Reshaping a minibinder for a fibronectin type-III domain

The starting design is an 83-residue minibinder that lays its fourth strand along a target loop, with its first helix and two other strands adding contacts. The target is a fibronectin type-III domain-containing protein from Flavobacteriaceae.

Target sequence: MKRWILCLSLLCFSCDDITEVEDISEETLVVLAPVNDAVVITNNLTFTWEGVEAAETYHLQIATPNFASAVQIVKDTTLNTTSFATTLNNNSYQWRVRAEKSGYHTTYTTQNFRVEE

Starting binder: DDRMTAEIKRRFRELIRENARRIEERLRASRGEPHVELLGEENGISYYYKMANGNLAFFAQRGGRPYSYPTVRAEDFEAFLQQ

The predicted pose of the binder on its target:
Amino acid sequence: MKRWILCLSLLCFSCDDITEVEDISEETLVVLAPVNDAVVITNNLTFTWEGVEAAETYHLQIATPNFASAVQIVKDTTLNTTSFATTLNNNSYQWRVRAEKSGYHTTYTTQNFRVEE
Amino acid sequence: DDRMTAEIKRRFRELIRENARRIEERLRASRGEPHVELLGEENGISYYYKMANGNLAFFAQRGGRPYSYPTVRAEDFEAFLQQ
């Protein structure tokens, strides 16, 4: 295997592996619900996403109508789970979530949605 | 749209209860990979559930527009059915 050849010729007693603290922001956080442009048909919502293996926490935010022109940041919370439940009034929203670990993070995964109970 | 969301909500409640045993069996049998399954179709609306990473997401589509129903953690599904 090529990595053994590298270990033989580059057998470093301390592997200064450039990928050791690689920017986790290159990983993509995959959301389950609500997806982009969804009409959420209940006022009781659960936001869910797939976990990122290295993550310690997740930072979730909800804005109305969106983050770029936010009238309000409705939620801004840090979680150690992959789901978040809350109640929202009928309105248009944007939500985003990122994984975090030891001072680095993924990019936000962002979705538009509307609540129409 | 308001009538549409009420219809979708009503039908989801029915379909989830009708398929509860099958969903529970799927949750117990295999949860490693993402899974999407049709629950039913009615009046041009397709109703689905998706499971991944310990979560169940329920959604419907009509003419390409997604409608999202409450998502639950797999461990909470039995309690969800009691609602």
């Amino acid at each position: 295997m090529k990595r053994w050849i590298l270990c033989l010729s580059l057998l470093c007693f301390s592997c200064d592996d450039i990928t050791e603290v690689e920017d986790i922001s290159e990983e993509t956080l995959v959301v389950l619900a609500p997806v982009n442009d969804a009409v959420v048909i209940t006022n009781n919502l659960t936001f869910t996403w797939e976990g990122v293996e290295a993550a310690e926490t997740y930072h979730l935010q909800i804005a109305t109508p969106n983050f770029a022109s936010a009238v309000q940041i409705v939620k801004d919370t840090t979680l150690n789970t992959t789901s978040f439940a809350t109640t929202l009034n009928n309105n248009s929203y944007q939500w985003r979530v990122r994984a975090e670990k030891s001072g680095y993070h993924t990019t936000y995964t962002t979705q538009n949605f509307r609540v129409e109970e | 749209d308001d009538r549409m969301t009420a219809e979708i909500k009503r039908r989801f409640r029915e379909l989830i209860r009708e398929n509860a045993r099958r969903i529970e069996e799927r949750l117990r049998a295999s949860r490693g990979e993402p899974h999407v399954e049709l629950l039913g179709e009615e009046n041009g609306i397709s109703y689905y559930y998706k499971m991944a990473n310990g979560n169940l997401a329920f959604f419907a589509q009509r003419g390409g527009r997604p409608y999202s129903y409450p998502t639950v953690r797999a461990e909470d599904f039995e309690a969800f059915l009691q609602q």

All structures here are predicted, and the binding verdicts are computed from them, not measured.

Binder Pro66 and Ser68 form backbone-to-backbone hydrogen bonds with target Val39, and Ser68 also pairs with target Ile41. Binder Thr5, Ile8, Lys9, Tyr67 and Tyr69 cluster around that isoleucine, while Lys9 forms a salt bridge with target Glu117. Each step changes binder residues in the best design so far.

Step 1. Q: Ser68 pairs with the loop and rests on target Val40, and Tyr69 rests on target Ile41. What's the binding verdict on S68R with Y69F? A: Unfavorable: much weaker predicted binding. No reliable bound arrangement emerges. The long, charged arginine may fit poorly beside the paired backbones, though neither change is tested alone.

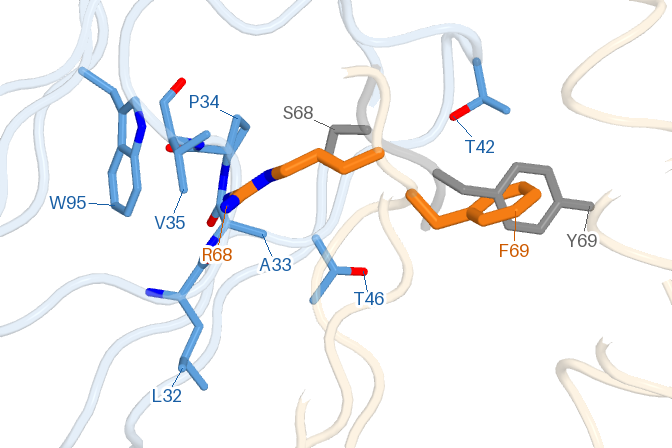
S68R and Y69F overlaid on the earlier pose, with old side chains gray, new ones orange and target residues, including Pro34 and Thr42, blue. These views use one predicted model apiece and draw its polar contacts as dashes; the text counts only contacts that most of the models share.

Step 2. Q: Loop residue Asn53 grazes target Trp49, Glu50, Gly51 and Thr82, while Pro66 lies against target Val35 and Ala38. How do N53G and P66R affect affinity? A: Predicted affinity decreases sharply. The binder's placement becomes uncertain. Adding glycine and removing proline both loosen a backbone, which may contribute.

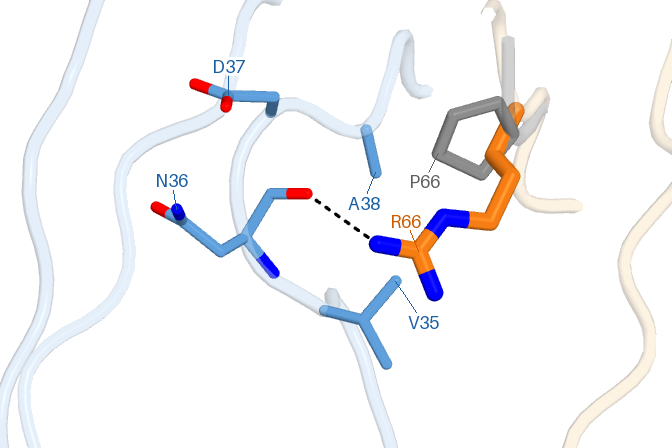
P66R beside target Val35, Asn36, Asp37 and Ala38.

Step 3. Q: Ala52, on the second strand, touches target Leu32, and Tyr67 covers target Val39 and Ile41. Should A52D and Y67Q go forward? A: No; they seem to undermine modelled binding severely. The model finds no convincing complex, plausibly because both put polar groups against hydrophobic side chains.

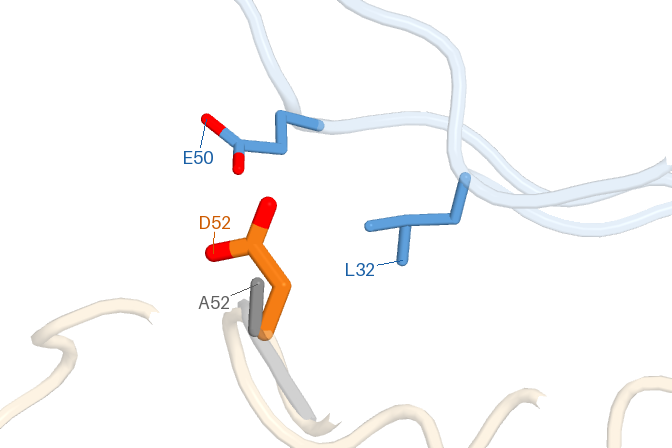
A52D overlaid on the earlier pose, near target Leu32 and Glu50.

Step 4. Q: Asp1, at the binder's tip, brushes target Glu116, and Ser68 sits against target Val40. How is binding affected by D1F with S68R? A: Very negatively, by prediction. Again the binder has no dependable position. Arg68 is shared with step 1, making it the likelier cause.

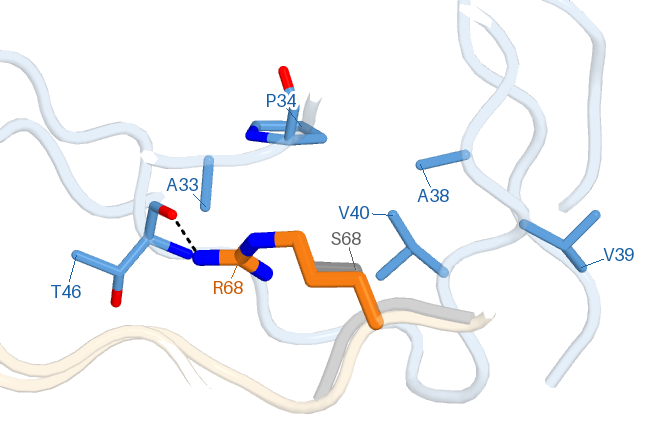
S68R among target Pro34, Val39, Val40 and Thr46.

Step 5. Q: Thr5, in the first helix, contacts target Ile41, while second-strand Tyr49 has no steady target contact. What is the binding outcome of T5I with Y49F? A: Improved predicted binding, and both are kept. Ile5 touches target Ile41 and Glu116, Phe49 stays off the interface, and binder Pro34 gains contact with target Glu50. Isoleucine probably suits the hydrophobic cluster better than threonine, although Phe49 could help indirectly.

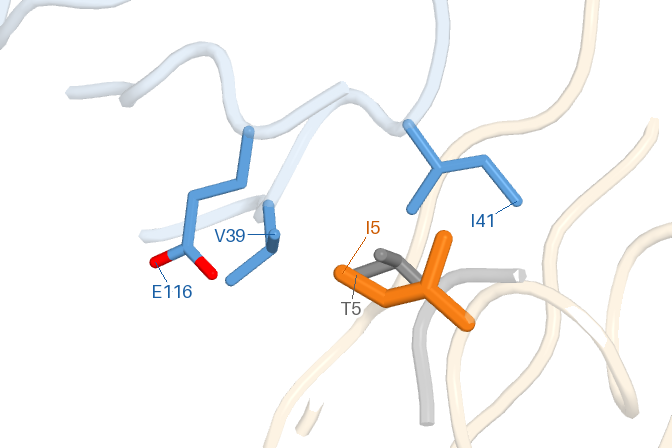
T5I with target Val39, Ile41 and Glu116.

Step 6. Q: Ala52 now meets target Leu32 and Glu50, and Pro66 meets target Val35, Asp37 and Ala38. Does A52K with P66K reduce binding? A: Yes, predicted binding falls greatly. No trustworthy docking remains, despite the acidic target residues near both lysines. Compact shape may matter more here than complementary charge.

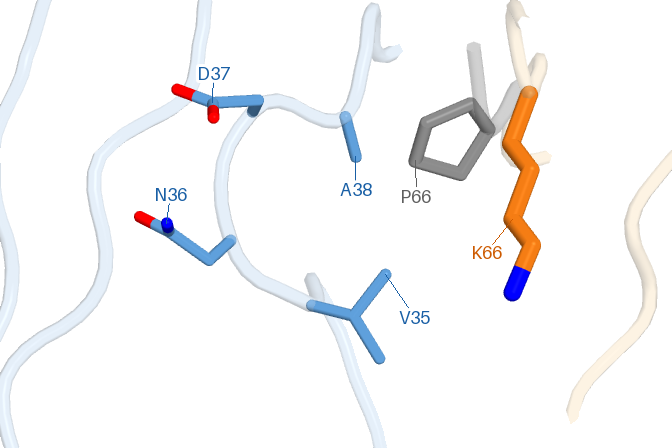
P66K near target Val35, Asp37 and Ala38.

Step 7. Q: Pro66 and Tyr67 together contact the target loop from Val35 to Ile41. What's the verdict on P66M with Y67F? A: Unfavorable: far weaker computed binding. The bound position is unresolved. Both replacements are hydrophobic, so that property alone appears insufficient; proline's ring or tyrosine's hydroxyl may matter.

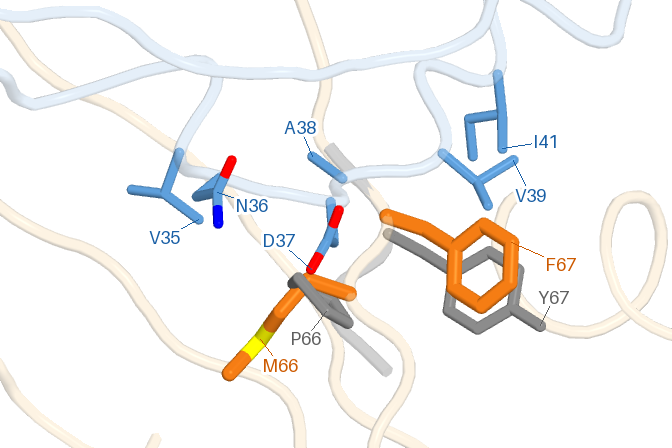
P66M and Y67F overlaid on the earlier pose, by target Val35, Ala38, Val39 and Ile41.

Step 8. Q: Tyr67 lies on target Val39 and Ile41, and Arg73, farther along the strand, skims target Ser83. What do Y67F and R73H do to affinity? A: Predicted affinity decreases. Phe67 retains the packing and His73 hydrogen-bonds to Ser83, but binder Pro34 and Thr71 lose their packing against target Glu50 and Thr46, respectively. Those losses may outweigh the new bond.

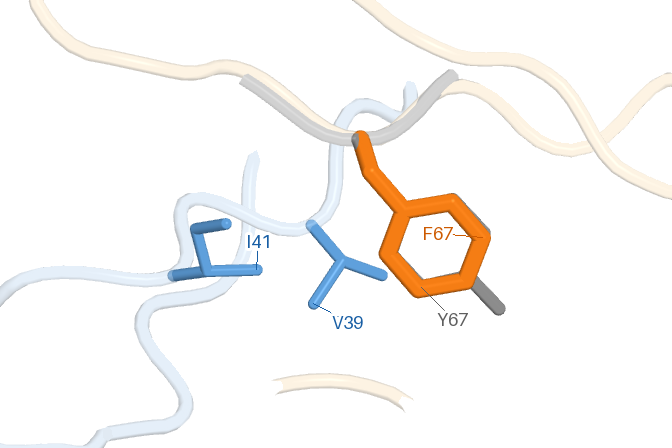
Y67F against target Val39 and Ile41.

Step 9. Q: Ile5 touches target Ile41 and Glu116, and Tyr67 also covers Ile41. Should I5G and Y67F be adopted? A: No; they are expected to weaken binding. Phe67 holds its contacts, but Gly5 hardly reaches Ile41. Binder Thr71 trades packing on target Thr46 and Thr48 for a hydrogen bond to the Thr46 backbone. Glycine probably leaves a gap and may destabilize the helix.

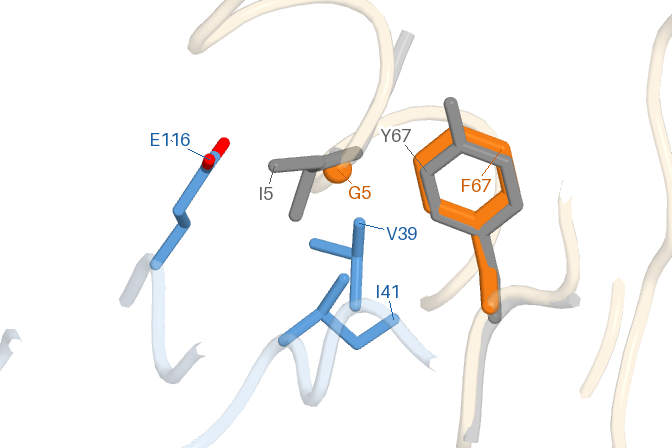
I5G and Y67F around target Val39, Ile41 and Glu116.

Step 10. Q: Asp1 now lacks a steady target partner, and Tyr69 only grazes target Ile41. How is binding affected by D1N with Y69F? A: Negatively, in the model. Phe69 settles against Ile41 and Asn1 remains off the interface, so the contacts do not explain the decline.

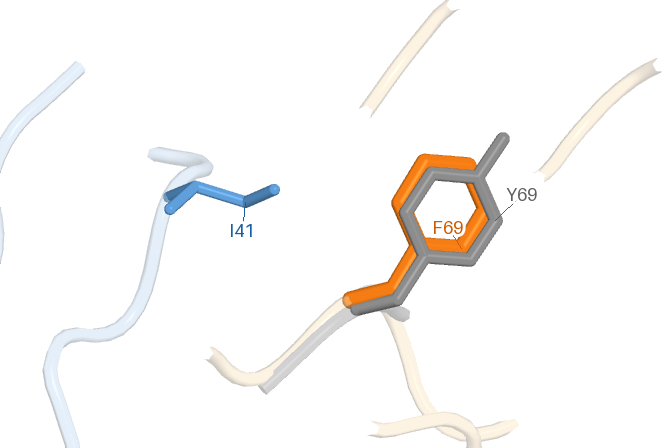
Y69F next to target Ile41.

Step 11. Q: Ala52 sits against target Leu32 and Glu50. What is the binding outcome of A52E alone? A: Impaired predicted binding. Glu52 keeps both contacts but brings its negative charge close to Glu50. Binder Lys50 loses its hydrogen bond to the Leu32 backbone, and binder Pro34 and Pro66 lose contact with target Glu50 and Asp37, respectively. Repulsion is plausible, but the lysine variant also fares badly, so size may count too.

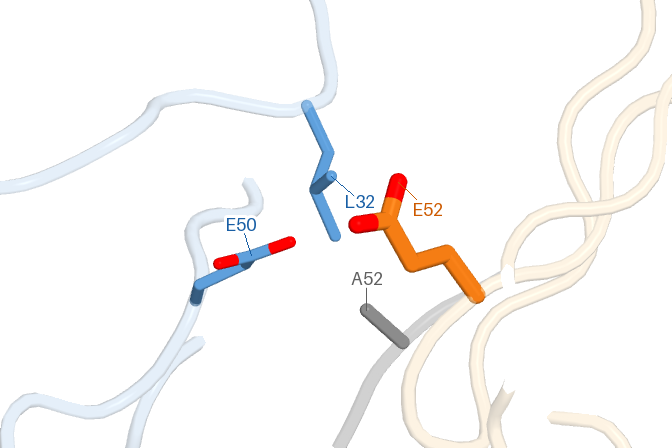
A52E beside target Leu32 and Glu50.

Step 12. Q: Second-strand Lys50 leans on target Leu32 and bonds to its backbone, while Pro66 touches target Val35, Asp37 and Ala38. Does K50R with P66R reduce binding? A: Yes, the predicted loss is large. The binder cannot be placed with confidence. Two bulkier side chains may disturb two anchoring points at once, but their effects cannot be separated.

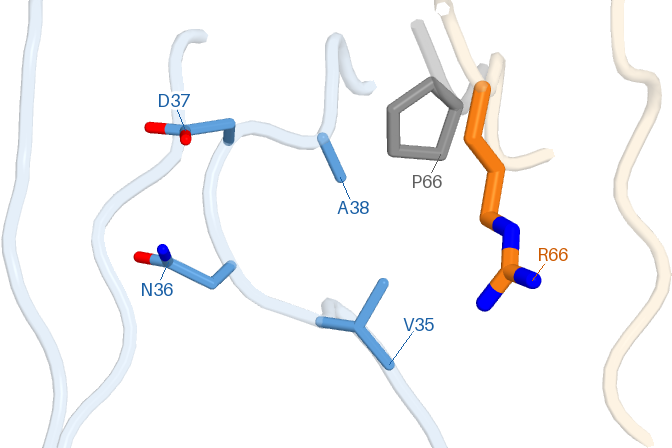
P66R alongside target Val35 through Ala38.

Step 13. Q: Second-strand Met51 makes no lasting target contact, and Ser68 faces target Val40. What's the verdict on M51L with S68A? A: Favorable: stronger predicted binding, and both carry forward. Ala68 preserves the backbone pairing and the Val40 contact, while Leu51 remains outside the interface. Binder Asn53 gains a hydrogen bond to the backbone of target Trp49, though binder Thr71 leaves target Thr48. A small nonpolar group may suit Val40, and leucine may adjust the binder's own packing.

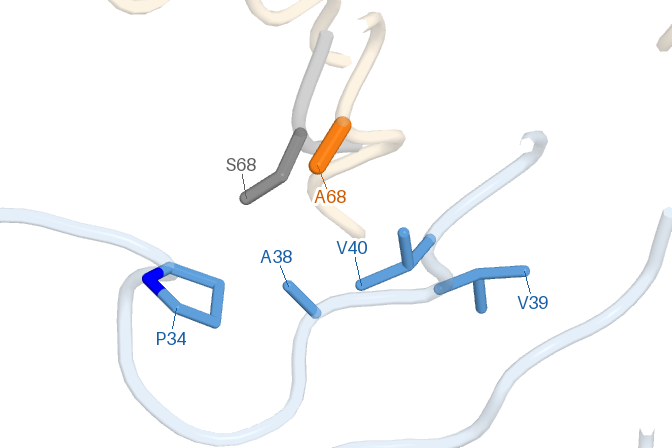
S68A with target Pro34, Ala38, Val39 and Val40.

Step 14. Q: Third-strand Ala57 lightly touches target Ala33, and fourth-strand Pro70 rests on target Thr42. What effect do A57T and P70A have on affinity? A: Computed affinity increases, and both are retained. Thr57 still only brushes Ala33 and Ala70 has no steady target contact, but the backbone of binder Tyr69 now hydrogen-bonds to Thr42. Removing proline may let the strand settle into that bond, though Thr57 could contribute.

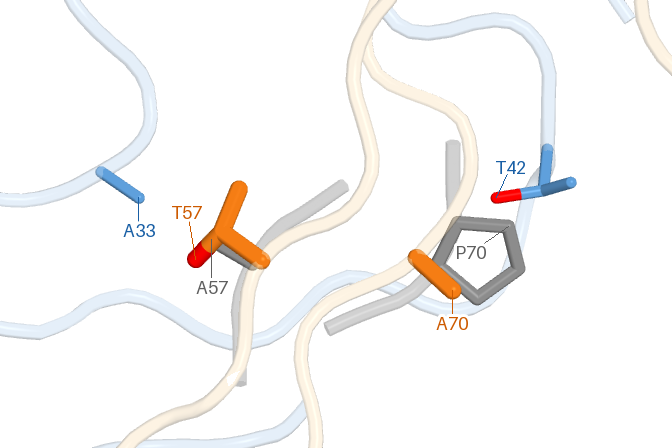
A57T and P70A with target Ala33 and Thr42.

Step 15. Q: Asn55, on the third strand, lies against target Thr48. Should N55H go forward? A: Yes; it is predicted to boost binding and joins the best design so far. His55 keeps that contact, and binder Asn53 gains a hydrogen bond to Thr48. This lone change earns the credit, perhaps because its ring covers the threonine better and positions the neighboring binder loop.

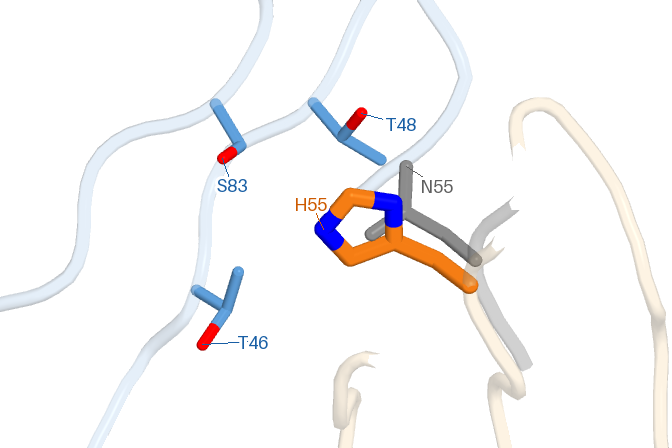
N55H near target Thr46, Thr48 and Ser83.

Step 16. Q: Arg65 touches target Val39 near the like-charged target Arg114, and Ala68 contacts target Val40. How is binding affected by R65Y with A68L? A: Negatively, according to the prediction. Tyr65 removes the charge pairing but makes no steady contact. Leu68 keeps the backbone bonds and Val40, and also reaches target Pro34. Lost packing at position 65 or crowding at 68 could be responsible.

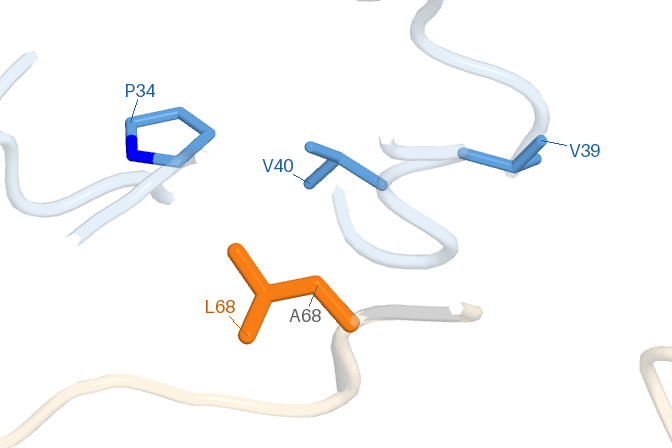
A68L among target Pro34, Val39 and Val40.

Step 17. Q: Ile5 contacts target Ile41 and Glu116, and Pro66 contacts target Val35 and Ala38. What is the binding outcome of I5F with P66R? A: Essentially unchanged predicted binding, so neither is kept. Phe5 has the same partners, and Arg66 retains Val35 and the backbone bond to target Val39. Binder His55 gains target Ser83, but binder Lys50 loses its bond to target Leu32 and binder Tyr69 its packing on Ile41. Proline is thus replaceable here, perhaps because Phe5 or the accumulated changes compensate.

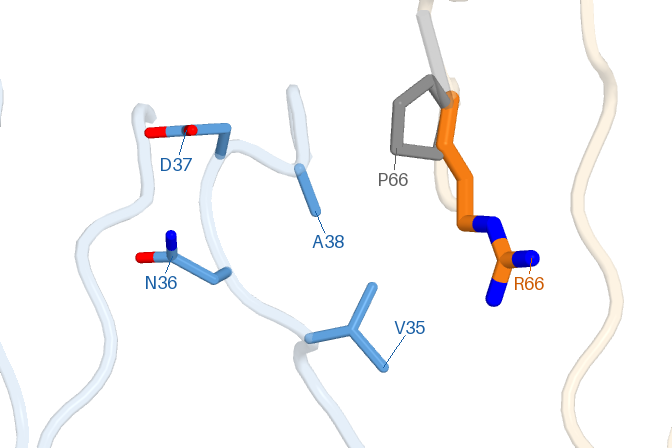
P66R with target Val35, Asn36, Asp37 and Ala38.

Step 18. Q: His55 covers target Thr48, and Pro66 sits on target Val35 and Ala38. Does H55R with P66L reduce binding? A: Yes, modelled binding drops steeply. No well-defined complex emerges. Losing the helpful histidine probably contributes, and leucine may fit the target loop poorly.

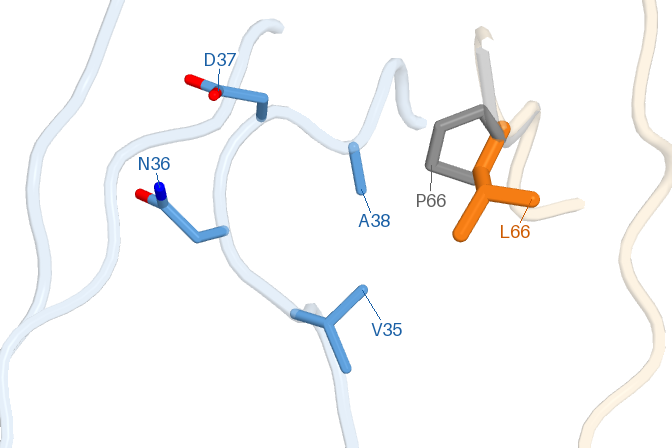
P66L by target Val35 through Ala38.

The best design overall comes from step 15 and carries T5I, Y49F, M51L, N55H, A57T, S68A and P70A. It is predicted to bind far better than the start, with a confidently modelled interface.

Final binder: DDRMIAEIKRRFRELIRENARRIEERLRASRGEPHVELLGEENGISYYFKLANGHLTFFAQRGGRPYAYATVRAEDFEAFLQQ

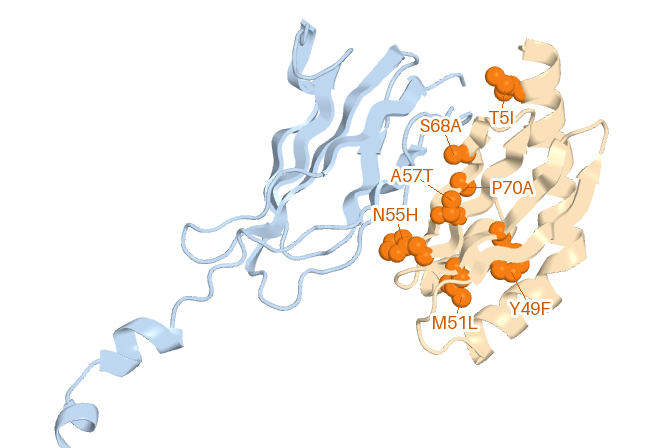
The final complex, with the target pale blue, the binder pale orange and side chains that differ from the start as orange spheres.

The predictions favor a binder whose fourth strand pairs with the backbone of target Val39 and Ile41, while binder Ile5, Ile8, Lys9, Tyr67 and Tyr69 surround Ile41 and Lys9 pairs with target Glu117. On the binder, they lean toward a substantial hydrophobic residue at 5, alanine at 52, 68 and 70, and histidine at 55, which meets target Thr48 alongside a hydrogen-bonding Asn53. Proline is the safest choice at 66, although arginine is tolerated once.

The predictions disfavor charged residues at binder position 52, bulky ones at 68, glycine at 5 and replacing either Tyr67 or Tyr69. Only N55H and A52E are tested alone, so the other preferences are inferred from paired changes.